The target is a bacterial protein of the pyridoxamine 5'-phosphate oxidase family, shown here as what may be a single domain. Its binding site spans helices, strands and loops, mixing greasy side chains with exposed backbone and polar groups.

Target sequence: MSVLEQLNMLLDGQPVASLAVLEQGSPAVSLVPFVVQRDPLRFAIVISDLSAHTQALRADPRAALLIHEPPTPGDPRSNHALSRVMVSGEAQFLSREEAQAQGFEALYRAKYEIAEMILGLADFHFCQIVPKTGSFIQGFGHAFRLRGPNLDQLEHLGRA

Starting design, a helical 63-residue minibinder: SDREFEMIIAMIDNLAKHLTEGERERVKELRREWADNPNDPEARRRVLEELADILREVQERAR

Folding the sequences together gives this model.
């Protein structure tokens, strides 16, 4: 399995991402469901106006996402070697019509079996993260800077 | 699947300040029911449905 294939499996396979935002200039972190669209790469998250991170993103759109593999059951050492992707970019809120036209609702339904229960709630909004920078750490292996509009041009930085 | 559970729990956790004490306790119970029934898809489906109902109630209360 190539490094790029491992990266894509991580992006497509994980159920939640860690979202970092700026709440009045201070860093804040939460877990959010997300979907990935390519050509170009976009991360779409579904968030509620009742949550603090939504208000933070409306005031300051700078955001980061961390997506990591889960620990291996029965191997506590795996907590130190999780393959992971870190992406920084900016948030853009979408109307329901825009999210549907972009294809994010269809991607959400494809990823989560209970999507209809969630999409029927009035107070959830799609927000896309437009990536600017990214990096991939391959377990105990190698570190890469991610380049290009799909973050699929890998620049090896060394052993992690 | 675990994907749906992780998704809906994350959404509930992001609304934690808006849950009643009873709702917080019920979420704790539902986490245990999920973990205790790994091979019972009907039980796990009911857990997901009840968590979604909690989300709905929280949002409706805040309107």
């Amino acid at each position: 399995m190539s490094v790029l294939e491992q990266l894509n499996m991580l992006l497509d396979g994980q159920p939640v991402a860690s979202l970092a935002v700026l709440e009045q200039g201070s860093p804040a972190v939460s877990l959010v469901p997300f979907v990935v669209q390519r050509d170009p790469l976009r991360f779409a998250i579904v968030i509620s106006d009742l949550s603090a991170h939504t208000q933070a993103l409306r005031a300051d759109p700078r955001a980061a996402l961390l997506i990591h593999e889960p620990p291996t059951p029965g191997d506590p050492r795996s907590n130190h070697a999780l393959s992971r992707v870190m992406v920084s970019g900016e948030a853009q809120f979408l109307s329901r019509e825009e999210a549907q036209a972009q294809g994010f609702e269809a991607l959400y339904r494809a990823k989560y079996e209970i999507a209809e229960m969630i999409l029927g709630l009035a107070d959830f909004h799609f927000c896309q993260i437009v990536p600017k920078t990214g990096s991939f750490i391959q377990g105990f292996g190698h570190a890469f800077r991610l380049r290009g509009p799909n973050l699929d041009q890998l620049e090896h930085l060394g052993r992690a | 699947s675990d994907r749906e559970f992780e998704m809906i729990i994350a959404m509930i956790d992001n609304l934690a300040k808006h849950l009643t004490e009873g709702e917080r306790e019920r979420v704790k119970e539902l986490r245990r029911e999920w973990a205790d029934n790994p091979n019972d898809p009907e039980a796990r489906r009911r857990v997901l449905e009840e968590l979604a109902d909690i989300l709905r109630e929280v949002q409706e209360r805040a309107r």

All structures and binding outcomes here are computed, and none has been checked by experiment. Each round mutates the parent sequence, the best design so far, which is replaced only when a variant improves on it. Mutated residues belong to the binder, and the partners they touch belong to the target.

## Round 1: Position 4

Problem: Glu4, in the binder's first helix, lies against Tyr112, Glu113 and Ile114 and hydrogen-bonds to the Glu113 backbone. Is Glu4Asp predicted to outperform the parent sequence?

Solution: Yes, and it is carried forward. Asp4 keeps those contacts and adds a hydrogen bond to the Ile114 backbone. The shorter side chain probably fits this loop better, despite the nearby negative charge of Glu113.

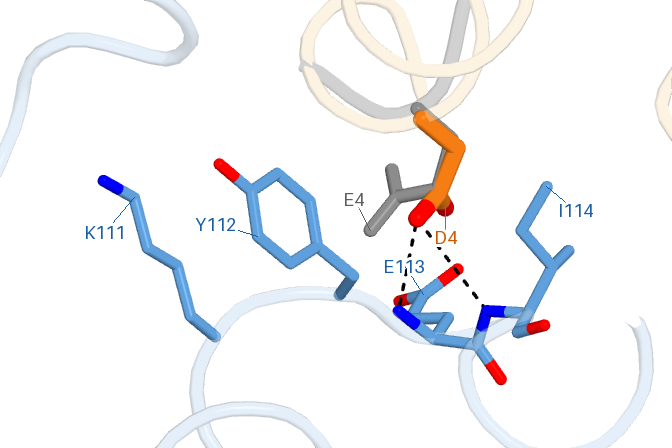
Glu4Asp beside target Tyr112, Glu113 and Ile114, with the old side chain gray, the new one orange and target residues blue. Here and below, any dashes link polar atoms that lie close in one sampled model; the text follows the consensus of the predictions, so the two can differ.

## Round 2: Positions 58 and 63

Problem: Val58, in the third helix, grazes Leu50, and the terminal Arg63 grazes Ala122. Does predicted binding drop with Val58Ala and Arg63His?

Solution: No, it stays level. Ala58 remains marginal, while His63 hydrogen-bonds to Asp123. A bond at an exposed chain end may be worth little.

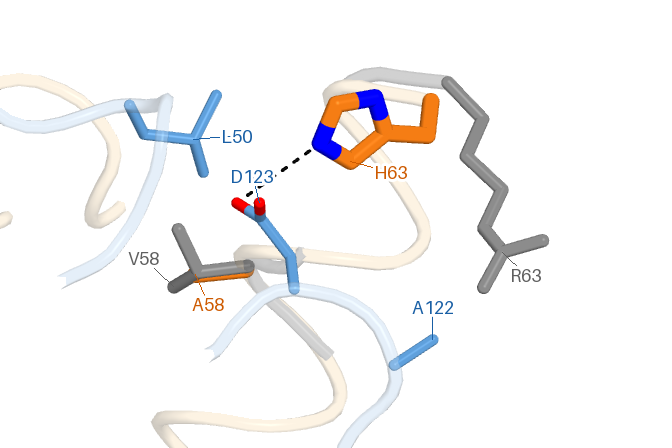
Val58Ala and Arg63His with target Leu50, Ala122 and Asp123.

## Round 3: Positions 14 and 52

Problem: Asn14 hydrogen-bonds to the Leu31 backbone and touches His53, while Ala52 rests on Met117. Is Asn14Leu with Ala52Phe predicted to be affinity-enhancing, affinity-reducing or neutral?

Solution: Affinity-reducing. Phe52 additionally reaches Ile118 and Leu121, but Leu14 cannot make the hydrogen bond. Either the lost bond or the added bulk could be responsible.

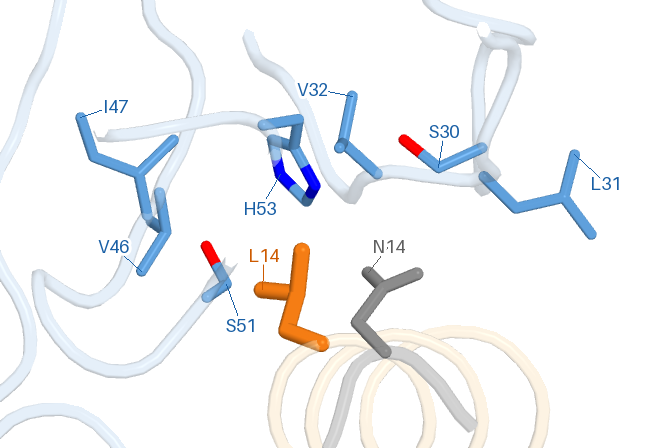
Asn14Leu with target Leu31, Ser51 and His53.

## Round 4: Position 3

Problem: Arg3 lies against Pro15, Lys111 and Tyr112 and hydrogen-bonds to the Lys111 backbone. How does Arg3Glu change predicted affinity?

Solution: It probably lowers it. Glu3 retains only Pro15. Losing Tyr112 may matter, as may placing another acid near the target's Glu113.

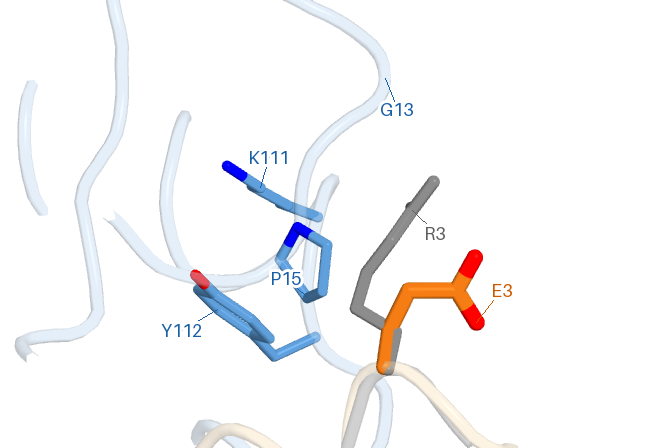
Arg3Glu with target Pro15, Lys111 and Tyr112.

## Round 5: Positions 7 and 11

Problem: Met7 touches Pro33, Tyr112, Ile114 and Ile118, and Met11 touches Pro33, Ile118 and Phe124. Does Met7Ala with Met11Tyr outperform the parent sequence in the model?

Solution: Yes, and both mutations are carried forward. Tyr11 keeps the methionine's partners and hydrogen-bonds to Tyr108 and the Val46 backbone. Ala7 touches just Pro33 and Tyr112. Tyrosine plausibly satisfies polar groups in a greasy pocket while alanine leaves it room, though neither mutation is tested alone.

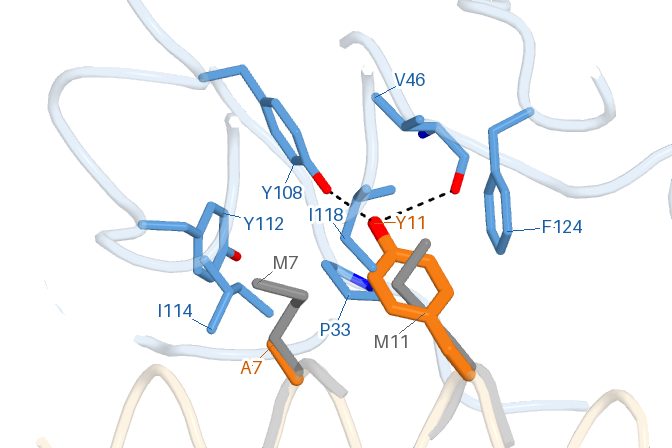
Met7Ala and Met11Tyr with target Pro33, Val46, Tyr108 and Phe124.

## Round 6: Positions 7 and 14

Problem: Ala7 sits against Pro33 and Tyr112, and Asn14 bonds to the Leu31 backbone. Does modelled binding fall with Ala7Glu and Asn14Gly?

Solution: Yes, sharply. Glu7 reaches Ile114 and hydrogen-bonds to Tyr108, but brings charge into greasy surroundings. Gly14 loses the bond to Leu31 and may loosen the helix. Both could contribute.

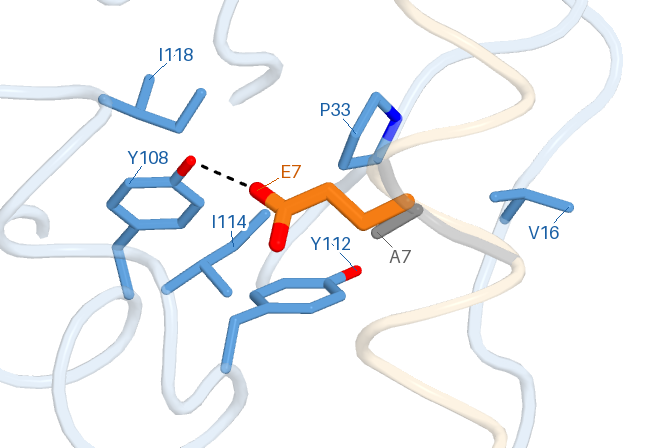
Ala7Glu with target Pro33, Tyr108, Tyr112 and Ile114.

## Round 7: Positions 46 and 62

Problem: In the third helix, Arg46 has no lasting target contact and Ala62 touches Leu50. How would you classify the predicted effect of Arg46Glu with Ala62Gly?

Solution: Neutral. Glu46 also stays clear of the target, and Gly62 only brushes Leu50. Both positions appear peripheral.

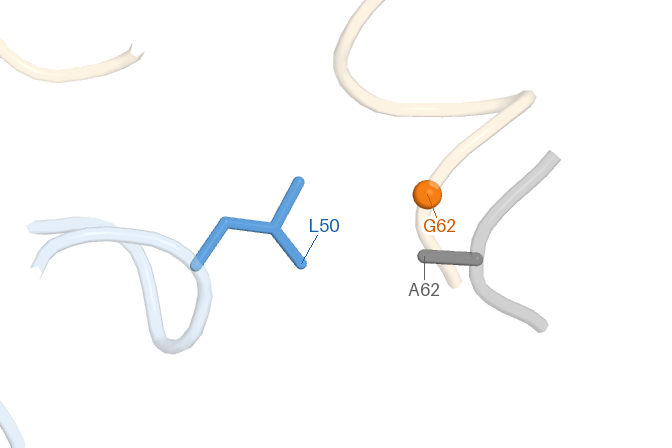
Ala62Gly beside target Leu50.

## Round 8: Position 1

Problem: Ser1, at the start of the chain, only skims Glu113. What does Ser1Asn do to expected affinity?

Solution: It probably leaves it unchanged. Asn1 is similarly detached, so the target likely has little preference here.

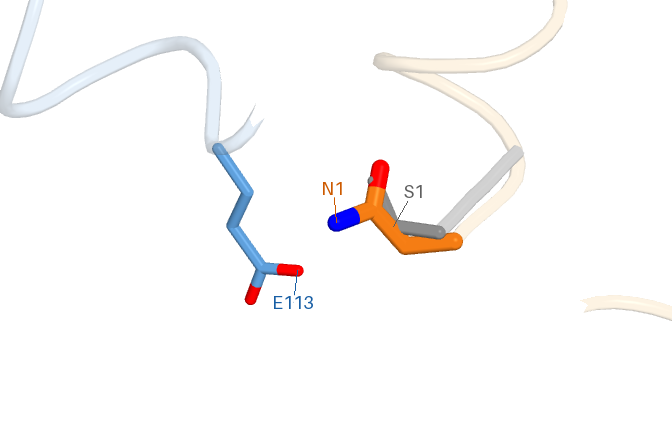
Ser1Asn beside target Glu113.

## Round 9: Position 7

Problem: Ala7 presents its methyl group to Pro33 and Tyr112. Is Ala7Thr predicted to beat the parent sequence?

Solution: No, it does far worse. Thr7 adds contact with Ile114, but the binder's Asp4 loses its Tyr112 contact and its bond to the Ile114 backbone. With Tyr11 in place, there may be too little room for a branched side chain, and threonine also suits helices less than alanine does.

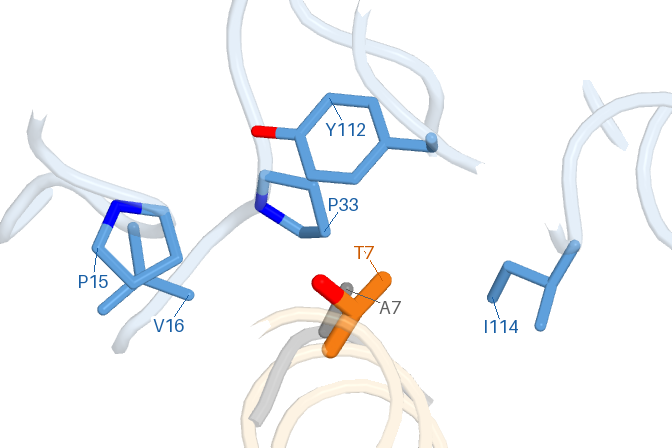
Ala7Thr with target Pro33, Tyr112 and Ile114.

## Round 10: Position 55

Problem: Leu55, in the third helix, rests against Leu121. Does predicted binding go down with Leu55Arg?

Solution: Yes, it goes down. Arg55 keeps Leu121, reaches Phe124, hydrogen-bonds to Ser48 and forms a salt bridge with Asp123. Those gains do not explain the decline, but partly burying a charge may cost more than they return.

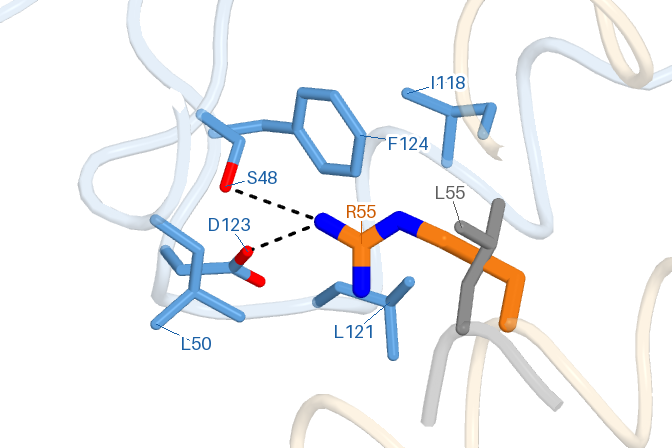
Leu55Arg with target Ser48, Leu121, Asp123 and Phe124.

## Round 11: Positions 8 and 14

Problem: Ile8 touches Ile114, while Asn14 engages the Leu31 backbone and His53. Are Ile8Trp and Asn14Gln together predicted to enhance affinity, reduce it or be neutral?

Solution: They reduce it. Gln14 keeps the backbone bond and adds one to His53, and Trp8 extends to Met117 and Ile118. However, the binder's Leu48 and Ala52 lose their target contacts. The larger side chains may shift how the helices sit.

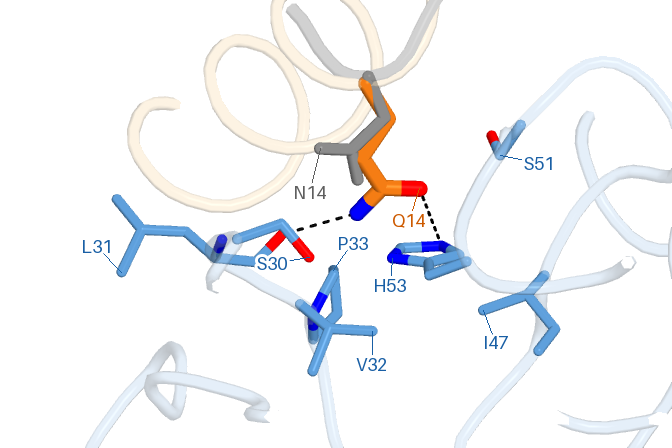
Asn14Gln with target Leu31, Ser51 and His53.

## Round 12: Positions 6 and 55

Problem: Glu6 touches Pro15, and Leu55 touches Leu121. How do Glu6Pro and Leu55Asp change modelled affinity?

Solution: They probably lower it a great deal. Pro6 still meets Pro15, but proline can distort a helix. Asp55 hardly reaches Ile118, Leu121 or Phe124, and its charge suits none of them. The blame cannot be divided.

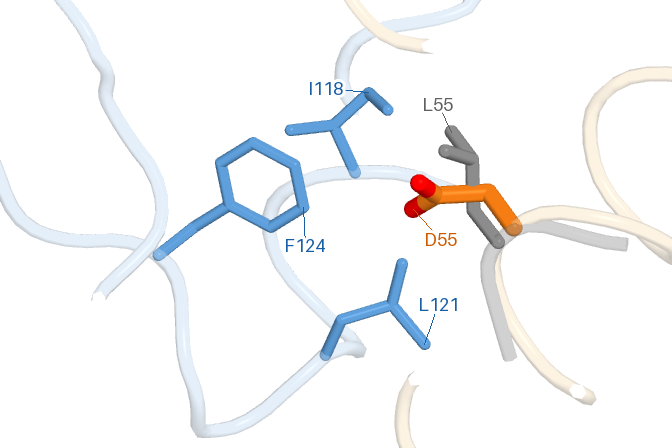
Leu55Asp with target Ile118, Leu121 and Phe124.

## Round 13: Position 63

Problem: Arg63 has no persistent target contact in the current parent sequence. Does Arg63Gln give better predicted binding?

Solution: No, the two perform alike. Gln63 finds no stable partner either, which suggests the terminal side chain's charge matters little.

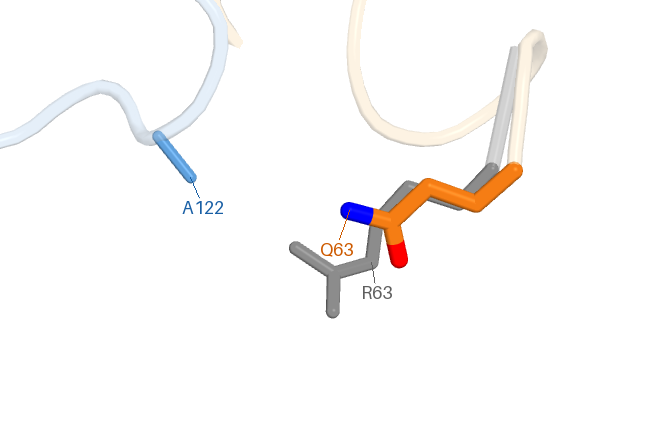
Arg63Gln near target Ala122.

## Round 14: Positions 3 and 6

Problem: Arg3 contacts Pro15, Lys111 and Tyr112, and Glu6 contacts Pro15. Does computed binding weaken with Arg3Ile and Glu6Asn?

Solution: No, it holds steady. Ile3 gives up Lys111 but keeps Pro15 and Tyr112, and Asn6 stays on Pro15. Set beside Arg3Glu, this suggests that covering Tyr112 or avoiding an acid matters more than the Lys111 hydrogen bond.

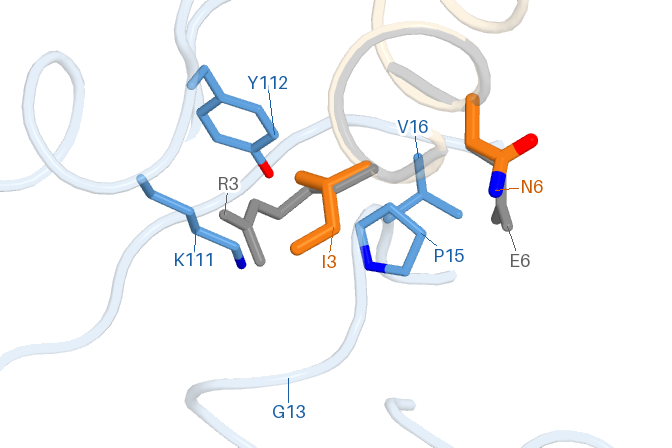
Arg3Ile and Glu6Asn with target Pro15, Lys111 and Tyr112.

## Round 15: Position 15

Problem: The binder's Leu15 lies against Leu50 and Ser51. Is Leu15Asn expected to be affinity-enhancing, affinity-reducing or neutral?

Solution: Neutral. Asn15 trades that packing for a hydrogen bond to Ser51, apparently an even exchange at this partly polar loop.

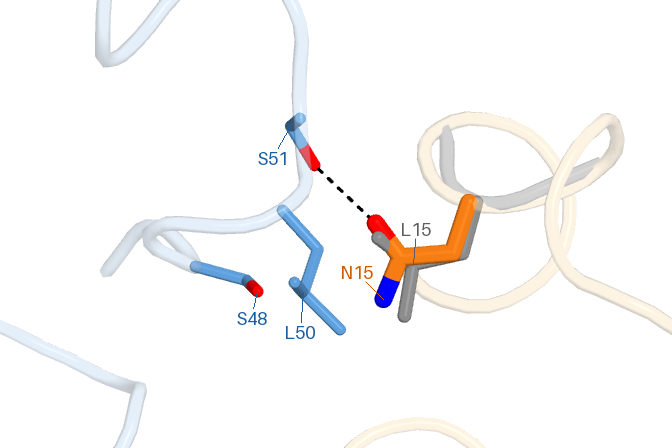
Leu15Asn with target Ser48, Leu50 and Ser51.

## Round 16: Positions 6 and 8

Problem: Glu6 sits on Pro15, and Ile8 on Ile114. What happens to predicted affinity with Glu6Leu and Ile8Gly?

Solution: It probably stays the same. Leu6 keeps Pro15, while Gly8 scarcely meets Ile114, so packing from position 8 seems dispensable. The binder's Tyr11 also loses its bond to the Val46 backbone without an evident net cost.

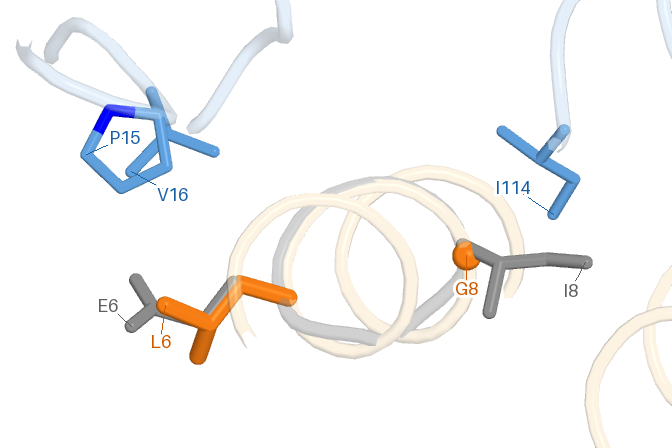
Glu6Leu and Ile8Gly with target Pro15, Val16 and Ile114.

## Round 17: Positions 4 and 8

Problem: Asp4 hydrogen-bonds to the backbone of Glu113 and Ile114, and Ile8 touches Ile114. Is Asp4Trp with Ile8Met predicted to outperform the parent sequence?

Solution: No, it underperforms. Met8 additionally reaches Met117, but Trp4 loses the backbone bonds and contact with Tyr112. Given round 1, those bonds are the likelier cause, though the paired mutations leave this uncertain.

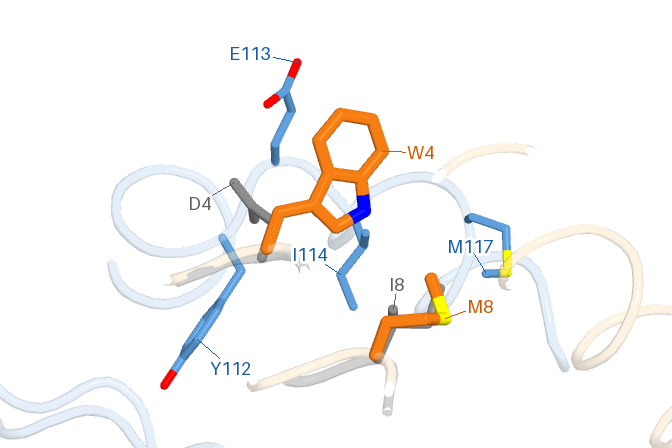
Asp4Trp and Ile8Met with target Tyr112, Glu113, Ile114 and Met117.

## Round 18: Positions 14 and 15

Problem: Asn14 engages the Leu31 backbone and His53, while Leu15 meets Leu50 and Ser51. Does modelled binding decline with Asn14Asp and Leu15Phe?

Solution: No, it stays level. Asp14 swaps the Leu31 bond for hydrogen bonds to Ser51 and His53, and Phe15 lies against Ser48, Leu50 and Phe124. The Leu31 bond thus seems replaceable, at least in this combination.

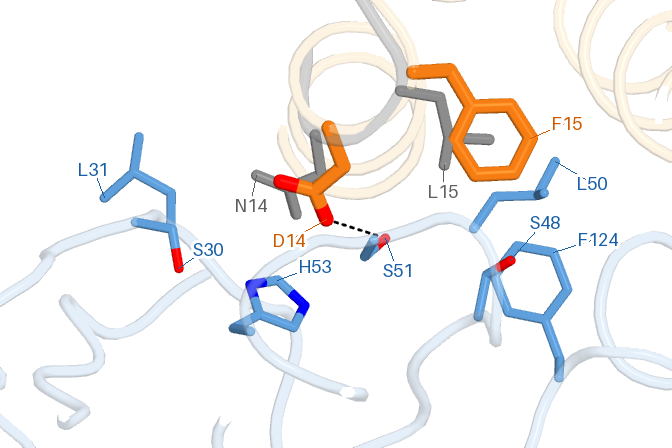
Asn14Asp and Leu15Phe with target Leu31, Leu50, Ser51, His53 and Phe124.

## Round 19: Position 63

Problem: Arg63 ends the chain without a regular target partner. How would you classify Arg63Thr for predicted affinity?

Solution: Neutral. Thr63 also makes no lasting contact, consistent with a chain end that contributes little.

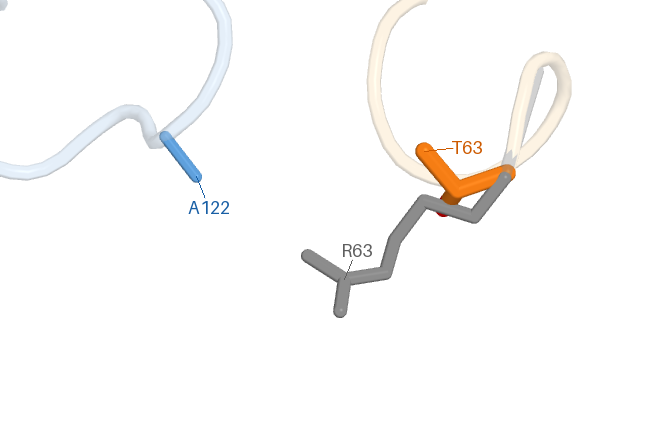
Arg63Thr near target Ala122.

## What this target wants

The best design comes from round 5 and carries Glu4Asp, Met7Ala and Met11Tyr. It is predicted to bind better than the starting design, with a confidently modelled interface.

Final sequence: SDRDFEAIIAYIDNLAKHLTEGERERVKELRREWADNPNDPEARRRVLEELADILREVQERAR

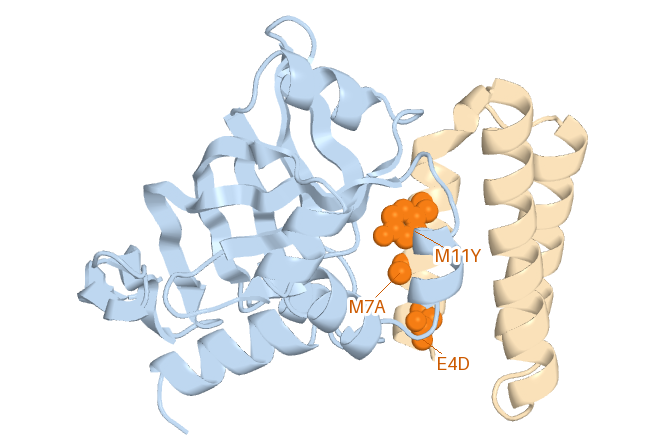
The final complex, with the target pale blue, the binder pale orange and side chains that differ from the start as orange spheres.

The predictions favor an interface carried by the binder's first helix. Position 4 suits a short hydrogen-bond acceptor, aspartate, facing the backbone of target Glu113 and Ile114. Alanine at 7 works together with tyrosine at 11, whose ring meets target Pro33, Ile118 and Phe124 and whose hydroxyl reaches Tyr108 and the Val46 backbone.

More tentatively, they favor a side chain at 3 that covers target Tyr112, a short polar residue at 14, and leucine at 55 against target Leu121. Binder positions 1, 15, 46, 58, 62 and 63 tolerate the changes tried.

The predictions argue against glutamate at 3, threonine at 7 and charge at 55. Glutamate at 7, glycine at 14, proline at 6 and large aromatics at 4, 8 or 52 are also suspect, though each appears only alongside another mutation. Extra contacts often accompany weaker predicted binding here, so the models favor side chains that fit without disturbing their neighbors.